Designing a minibinder for the Nymphalidae protein Jg1653

The surface that the binder covers on Jg1653, a protein from the butterfly family Nymphalidae, is made of short helical stretches and neighboring loops, with nonpolar side chains lying among polar and charged ones. The binder is a helical protein of 90 residues. All structures and binding effects here are computed estimates, and none has been tested by experiment.

The target sequence, possibly one domain of the protein, is: MTDYHVLGVLSSAQLRQWVRGKAECKLERVILAGQGHRLLAKAEALPLSQYLTNLILKCDALHAAVEKGSLLELQELLDHDHNRQKYVACYDEAGVGLLHKAVFYNYTDIVVWLVNNYSQLVHQRDSVSIVLALSHSKS

The starting binder is: MPSPAELERKRALFIAGTVFALIAMLLPPRSPEDEEFKEELRRLAERIVRGEFSPEEIERLLREAERFVESGDARRKEELRRLVEEYLRQ

Predicted structure:
């Protein structure tokens, strides 16, 4: 299960406790699961760290690049980021990953690039079962 | 702000639609019939995401897609094609 299911059962009070306690690792996972804007809304008067605020913006930019079909923007966002292996796995608010989105919109150049450079994405829950079954049928 | 239930519904529709988009992307275009089937799969994916089918219809489509993906034989392919065309005529 992804971390966004954890957010779905947590109260606003628990999320505010995590923000007050500076539980950066837990908050990072919430943001990467696609719930960064919900986190901002529930945190209200409590400031998030600059790192976490920038992470929310990064996830938004990554999904926007894929939605518009821009491989160049996607590459620019990832190629020089020391955390690219972690960030490429981010979900949007609906729980959709970058590879899954690229497949749906038929952006073949993005799909090929993601598979070749971030092969861990092939093992995401939705993609793994489909790819394995179709690979089997081709052989 | 969308409710958790609305977000979960939108996610489920997008995931379901992407199954058919992926089949379309990976299916080799060996004939004009295959090109047509790939286009039908893409249209079906879009209509699923727009919410044009009931949960029961989507479940039926997903079961047939899984049978085709698991076996890959021509019989399962034809069964899936017929079901997709049936739903596109709605």
């Amino acid at each position: 299960m992804t971390d966004y299911h954890v957010l779905g059962v947590l109260s606003s009070a628990q999320l505010r406790q995590w923000v007050r306690g500076k539980a950066e690792c837990k908050l990072e996972r919430v943001i990467l699961a696609g719930q960064g804007h919900r986190l901002l809304a529930k945190a209200e008067a409590l400031p998030l760290s600059q790192y976490l605020t920038n992470l929310i913006l990064k996830c938004d930019a990554l999904h926007a690049a894929v939605e518009k079909g821009s491989l160049l923007e996607l590459q620019e966002l990832l190629d020089h980021d020391h955390n690219r292996q972690k960030y490429v796995a981010c979900y949007d608010e609906a729980g959709v990953g970058l590879l899954h989105k690229a497949v749906f919109y038929n952006y073949t150049d993005i799909v090929v690039w993601l598979v070749n450079n971030y092969s861990q994405l092939v093992h995401q829950r939705d993609s793994v079962s489909i790819v394995l079954a179709l690979s089997h049928s081709k052989s | 702000m969308p409710s958790p239930a609305e977000l979960e519904r939108k996610r489920a529709l997008f995931i379901a639609g992407t199954v058919f988009a992926l089949i379309a992307m990976l299916l080799p275009p060996r004939s004009p019939e295959d090109e047509e089937f790939k286009e039908e799969l893409r249209r079906l994916a879009e209509r699923i995401v727009r919410g044009e089918f009931s949960p029961e219809e989507i479940e039926r489509l997903l079961r047939e897609a899984e049978r085709f993906v698991e076996s890959g034989d021509a019989r399962r392919k034809e069964e899936l094609r017929r079901l997709v065309e049936e739903y596109l005529r709605q």

In the starting model, the binder's first helix makes most of the contacts. Its L7 and R11 meet target loops, while F14, I15, T18, A21, L22 and M25 lie along the target's H100 to V111 region. Binder V49 in the second helix touches target F104, and binder V69 in the third touches target L134.

Trial 1 tests V69A, which is predicted to hurt binding badly. Binder V69 rests against target L134, and with alanine the model finds no reliable binding arrangement. Removing two methyl groups may weaken that hydrophobic contact or the packing of the third helix itself. The starting design stays.

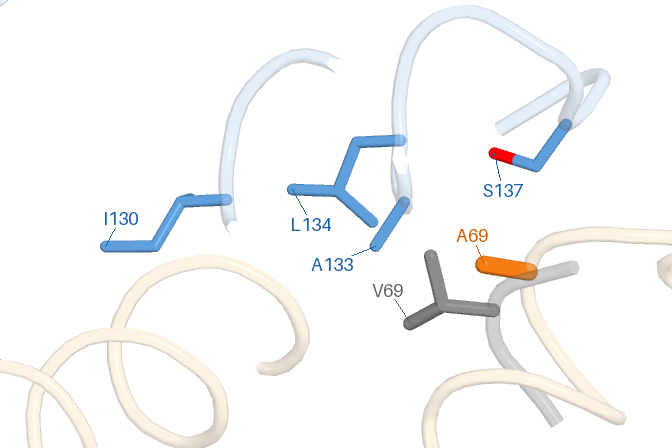
V69A near target I130, A133 and L134, with the old side chain gray, the new one orange and target residues blue. Dashes in these pictures mark polar contacts in a single prediction; some don't hold up in repeat predictions, and the text doesn't count them.

After F14L and V69F in trial 2, the binder is expected to bind far more loosely. Binder F14 lies against target V96, H100, K101 and F104, and the variant has no dependable placement. Leucine gives up a broad aromatic face, while phenylalanine adds bulk beside target L134. Either could be responsible, and both are dropped.

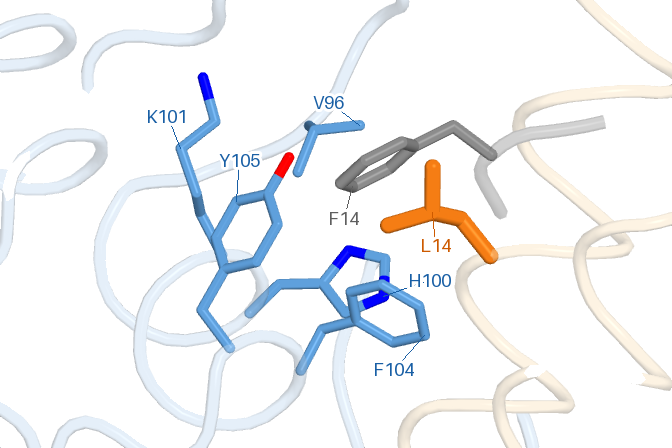
F14L with target V96, H100, K101 and F104.

Per the model, L7Q in trial 3 probably lowers affinity sharply. Binder L7 packs against target E93, and glutamine leaves the binding position uncertain. Glutamate has a nonpolar stem beneath its charged tip, which leucine may cover better than a polar amide can.

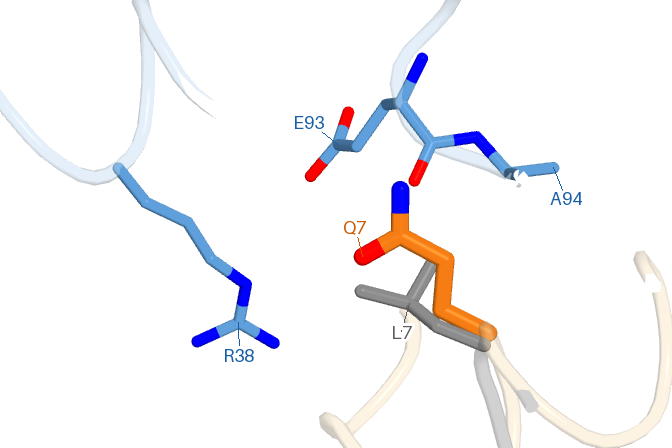
L7Q laid onto the earlier design's pose, with target R38, E93 and A94.

Introducing R11Y and L26D in trial 4 greatly decreases predicted affinity. Binder R11 reaches target Y4, A94 and G95, whereas L26 has no consistent partner. The variant cannot be placed with confidence. A rigid ring may fit these loops less well than flexible arginine, and aspartate is a poor helix former, but the two effects cannot be separated.

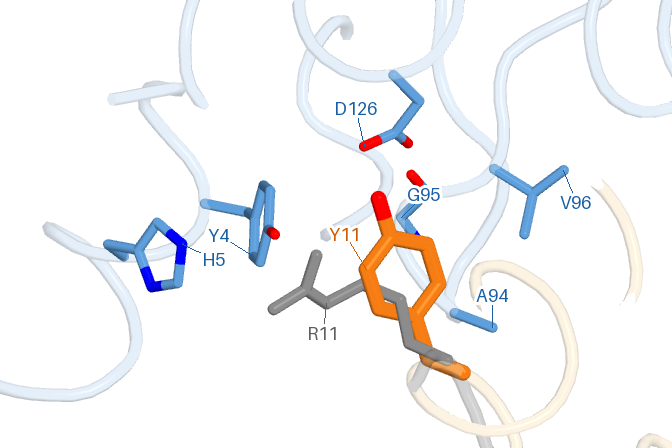
R11Y laid onto the earlier design's pose, with target Y4, A94, G95 and D126.

With I15M and E35R in trial 5, the binder far outperforms the best design so far in predicted binding. Binder I15 touches target H100 and D126, and methionine keeps both while also reaching V96. Its longer, unbranched chain plausibly fills this space better. Position 35, in the second helix, makes no lasting target contact before or after, yet its charge reversal could matter indirectly, so neither mutation earns the credit alone. Both are carried forward.

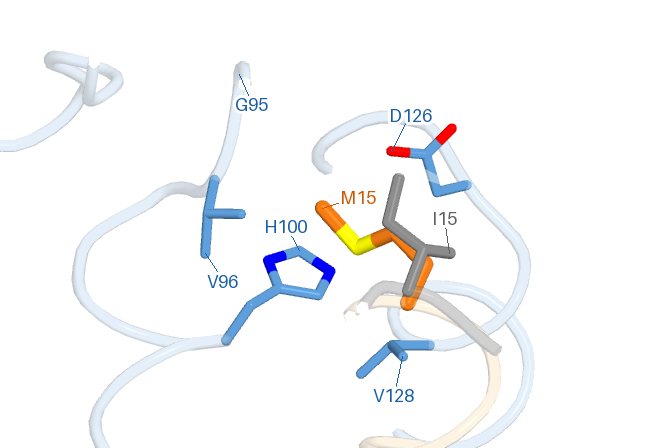
I15M with target V96, H100 and D126.

Trial 6 tests V19L on this new design, and it is predicted to hurt binding. Binder V19 only grazes target S127, V128 and V131, and leucine holds no contact there. The binder shifts, and its L22 loses target V131 and L132. The larger side chain may be nudging the helix out of place, and valine stays.

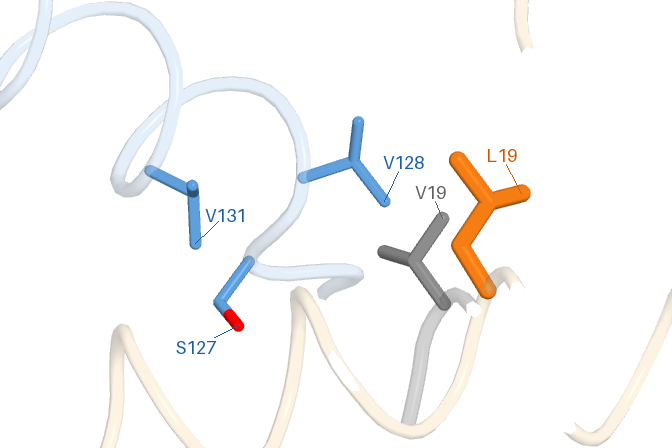
V19L with target S127, V128 and V131.

After T18D in trial 7, the binder is expected to bind much more weakly. Binder T18 now sits against target H100, V103 and V128, and aspartate yields no trustworthy complex. A likely reason is the cost of stripping water from a carboxylate between valines, where threonine offers a methyl group and no charge.

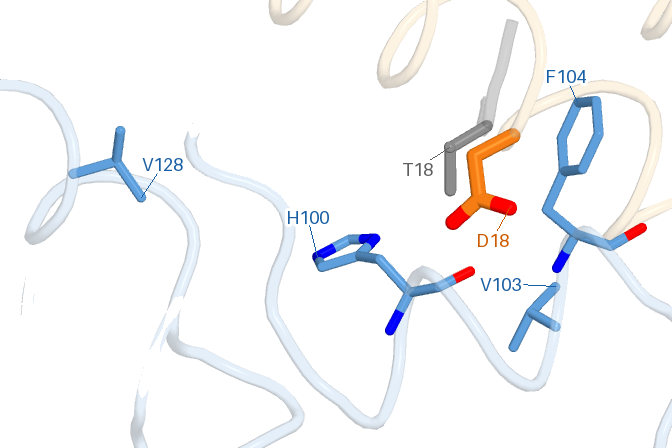
T18D with target H100, V103 and V128.

Per the model, P4A with L22V in trial 8 probably lowers affinity a great deal. Binder P4 has no regular target contact, L22 packs against target V103, V131 and L132, and the variant finds no clear placement. Losing proline may loosen the start of the helix, and valine, branched close to the backbone, suits a helix less well than leucine. The cause remains open.

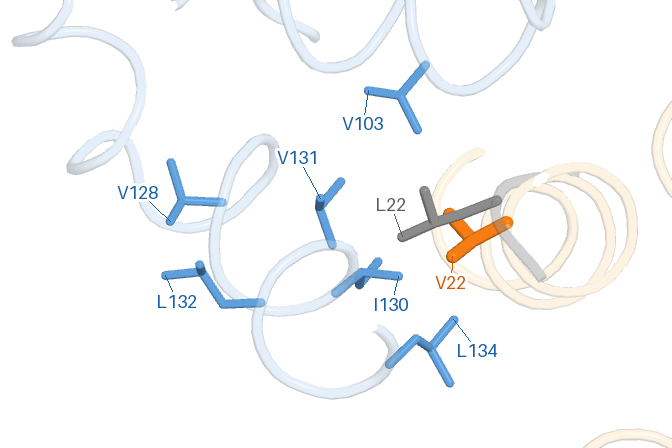
L22V with target V103, V131 and L132.

Introducing P2K and R11E in trial 9 strongly decreases computed affinity. Binder P2, in the opening loop, brushes target E93. In the best design so far, R11 lies on target A94 and G95 and forms a salt bridge with D126. No convincing complex remains. Glutamate would turn that attraction into repulsion, although P2K may contribute too.

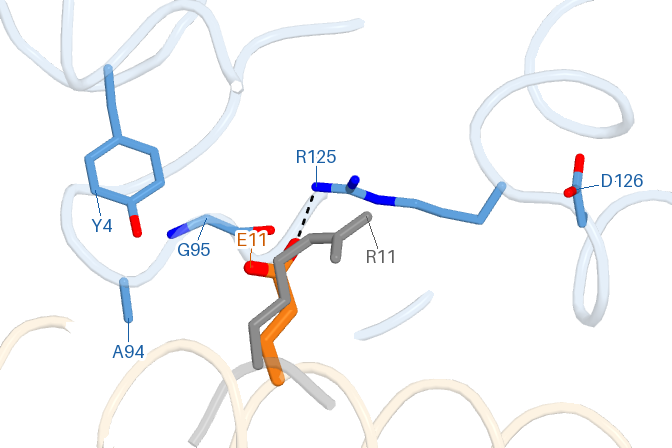
R11E with target A94, G95 and D126.

With L7M and V69S in trial 10, the binder is predicted to fall far short of the best design so far. Binder L7 covers target E93 and A94, V69 meets target L134, and the variant has no settled position. Serine is small and polar, so the result agrees with the loss from V69A, but methionine at position 7 cannot be judged separately.

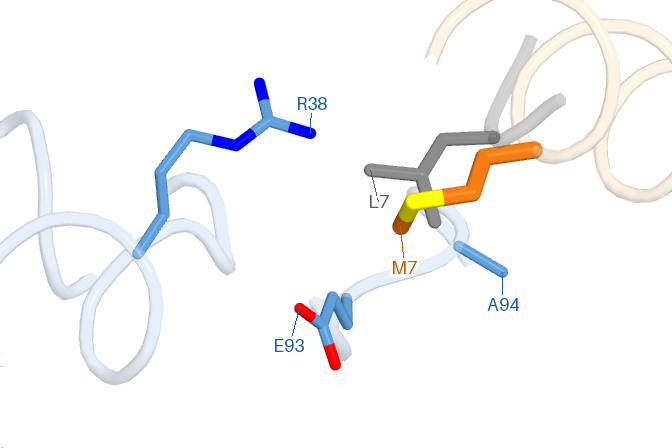
L7M with target R38, E93 and A94.

Trial 11 tests E46A, which is predicted to hurt binding. This second-helix position only skims target F104, whether it holds glutamate or alanine. Elsewhere, binder L22 trades target V131 and L132 for I130. The local contacts do not explain the loss, and glutamate stays.

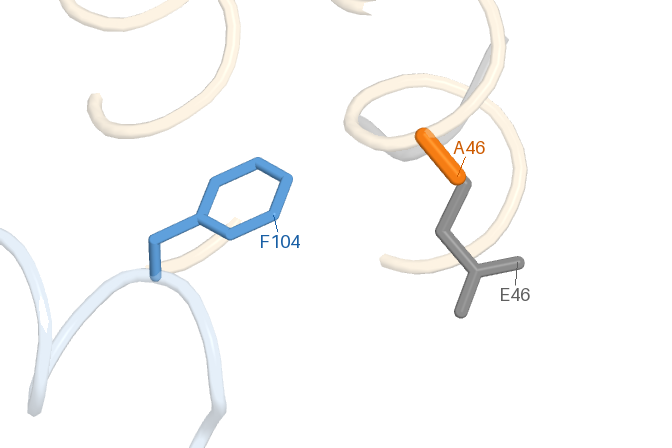
E46A with target F104.

After M15V and M25N in trial 12, the binder is expected to bind far more loosely. Binder M15 spans target V96, H100 and D126, while M25 lies on target N106 and V111. The variant cannot be positioned reliably. Valine shortens the reach at one site and asparagine puts a short polar group at the other, so either could undo the packing.

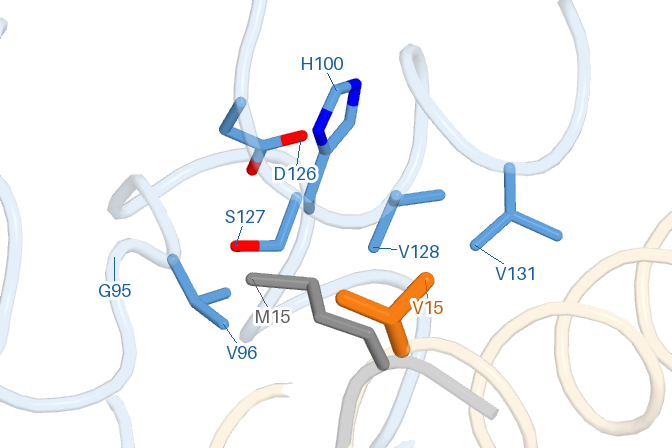
M15V with target V96, H100 and D126.

Per the model, F14Y in trial 13 probably lowers affinity steeply. Binder F14 now nestles among target V96, K101 and F104, and tyrosine gives no credible complex. Only a hydroxyl is added, which suggests that the site lacks room or a hydrogen-bond partner for it.

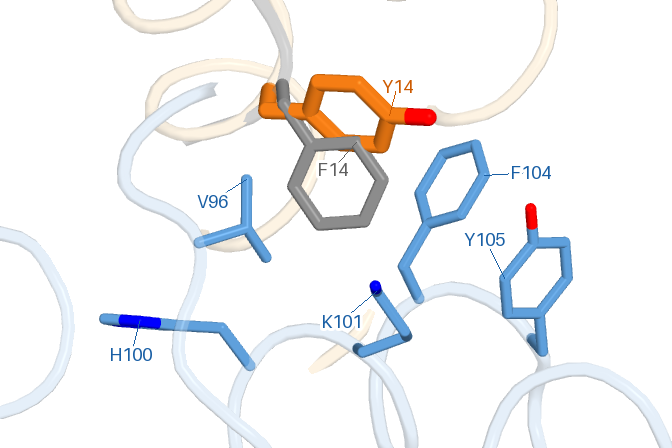
F14Y with target V96, K101 and F104.

Introducing A45I and V69I in trial 14 greatly decreases predicted affinity. Binder A45, in the second helix, lies against target F104, and V69 against target L134. The model loses any firm placement. Both mutations add bulk where the fit may already be close, and neither can be blamed alone.

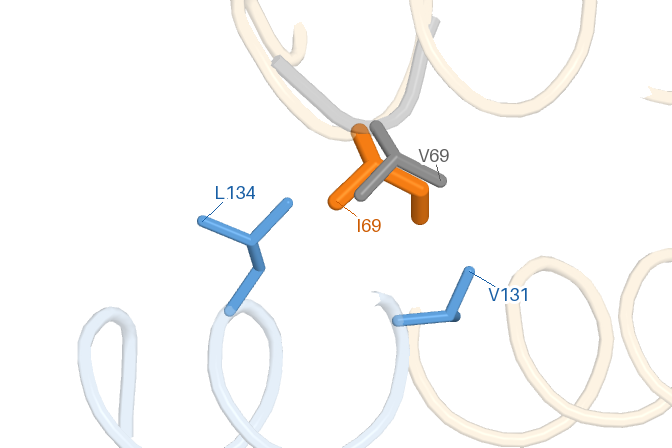
V69I laid onto the earlier design's pose, with target V131 and L134.

With L22A in trial 15, the binder outperforms the best design so far in predicted binding. Leucine packs against target V103, V131 and L132, whereas alanine only brushes V103. Farther away, binder P4 gains contact with target G8. A small, helix-favoring residue may let the whole helix settle better, which branched valine in trial 8 might not allow. The gain also cautions against blaming trials 6 and 11 on the lost L22 contacts alone. L22A is carried forward.

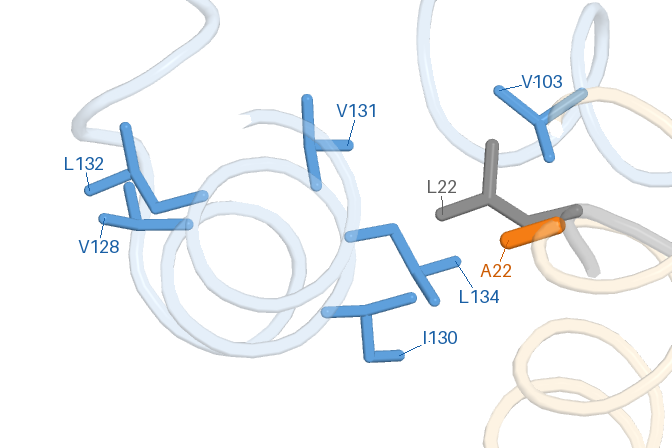
L22A with target V103, V131 and L132.

Trial 16 tests L7V, which is predicted to hurt binding. Binder L7 packs against target E93, but valine hardly reaches it, and the backbone hydrogen bond between binder P2 and target R38 disappears. Together with L7Q, this suggests that the position needs both length and nonpolar character. Leucine stays.

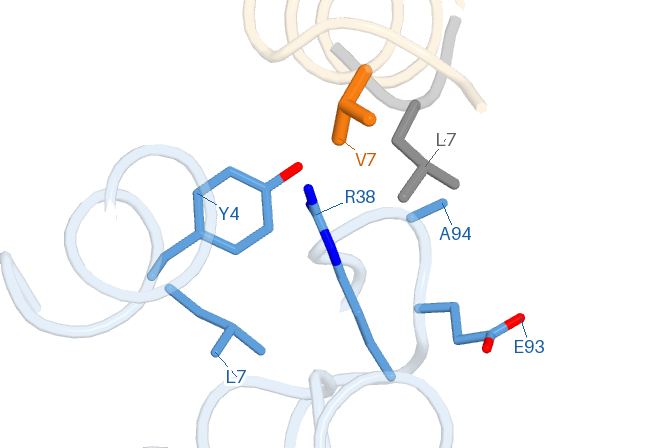
Binder L7V with target R38, E93 and A94.

After F14A in trial 17, the binder is expected to bind far more weakly. Alanine removes the ring that lies among target V96, K101 and F104, and no reliable arrangement is found. Together with F14Y, this points to a site closely matched to phenylalanine.

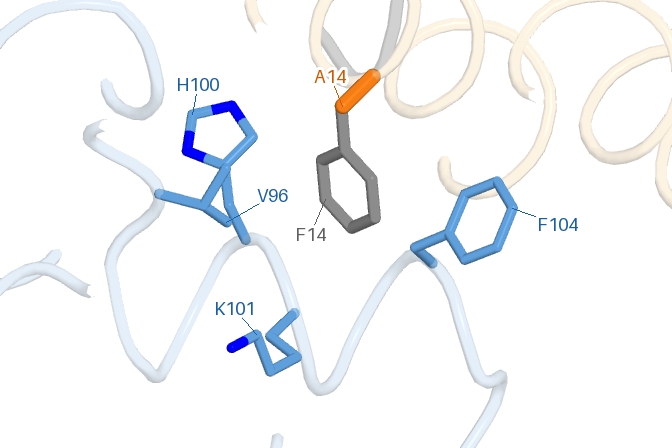
F14A laid onto the earlier design's pose, with target V96, H100, K101 and F104.

The best design overall comes from trial 15 and carries I15M, L22A and E35R. It has a confidently modeled interface and is predicted to bind far better than the start.

Its sequence is: MPSPAELERKRALFMAGTVFAAIAMLLPPRSPEDREFKEELRRLAERIVRGEFSPEEIERLLREAERFVESGDARRKEELRRLVEEYLRQ

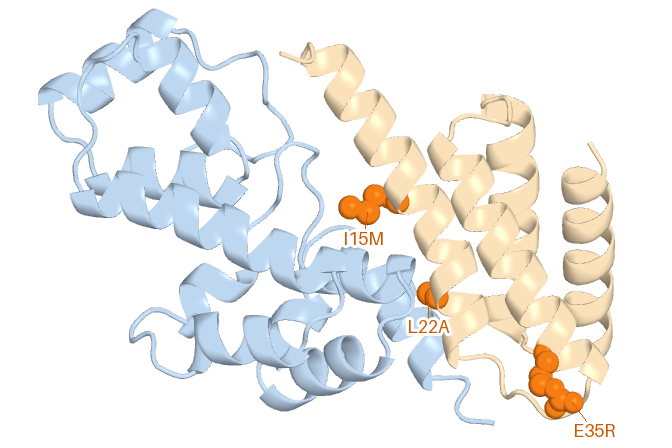
The whole final complex, with the target pale blue, the binder pale orange and side chains that differ from the start as orange spheres.

The predictions favor a binder whose first helix lays a closely fitted, mostly nonpolar face on this target. That means phenylalanine at position 14 among target V96, K101 and F104, leucine at 7 against target E93, and uncharged threonine at 18 beside target V103. At 22, small alanine is preferred to leucine. Evidence from paired mutations also supports methionine at 15, accompanied by R35, methionine at 25, and arginine at 11 for the salt bridge with target D126.

Around this core, binder P2 hydrogen-bonds through its backbone to target R38, and binder A21, A45 and V49 surround target F104. Binder V69 is worth keeping, since every variant that changes it fares far worse, even though L26 is the residue packing against target L134 in the final model. The predictions argue against shrinking or hydroxylating F14, making position 7 shorter or polar, putting a negative charge at 18, enlarging V19 to leucine, or trimming E46 to alanine.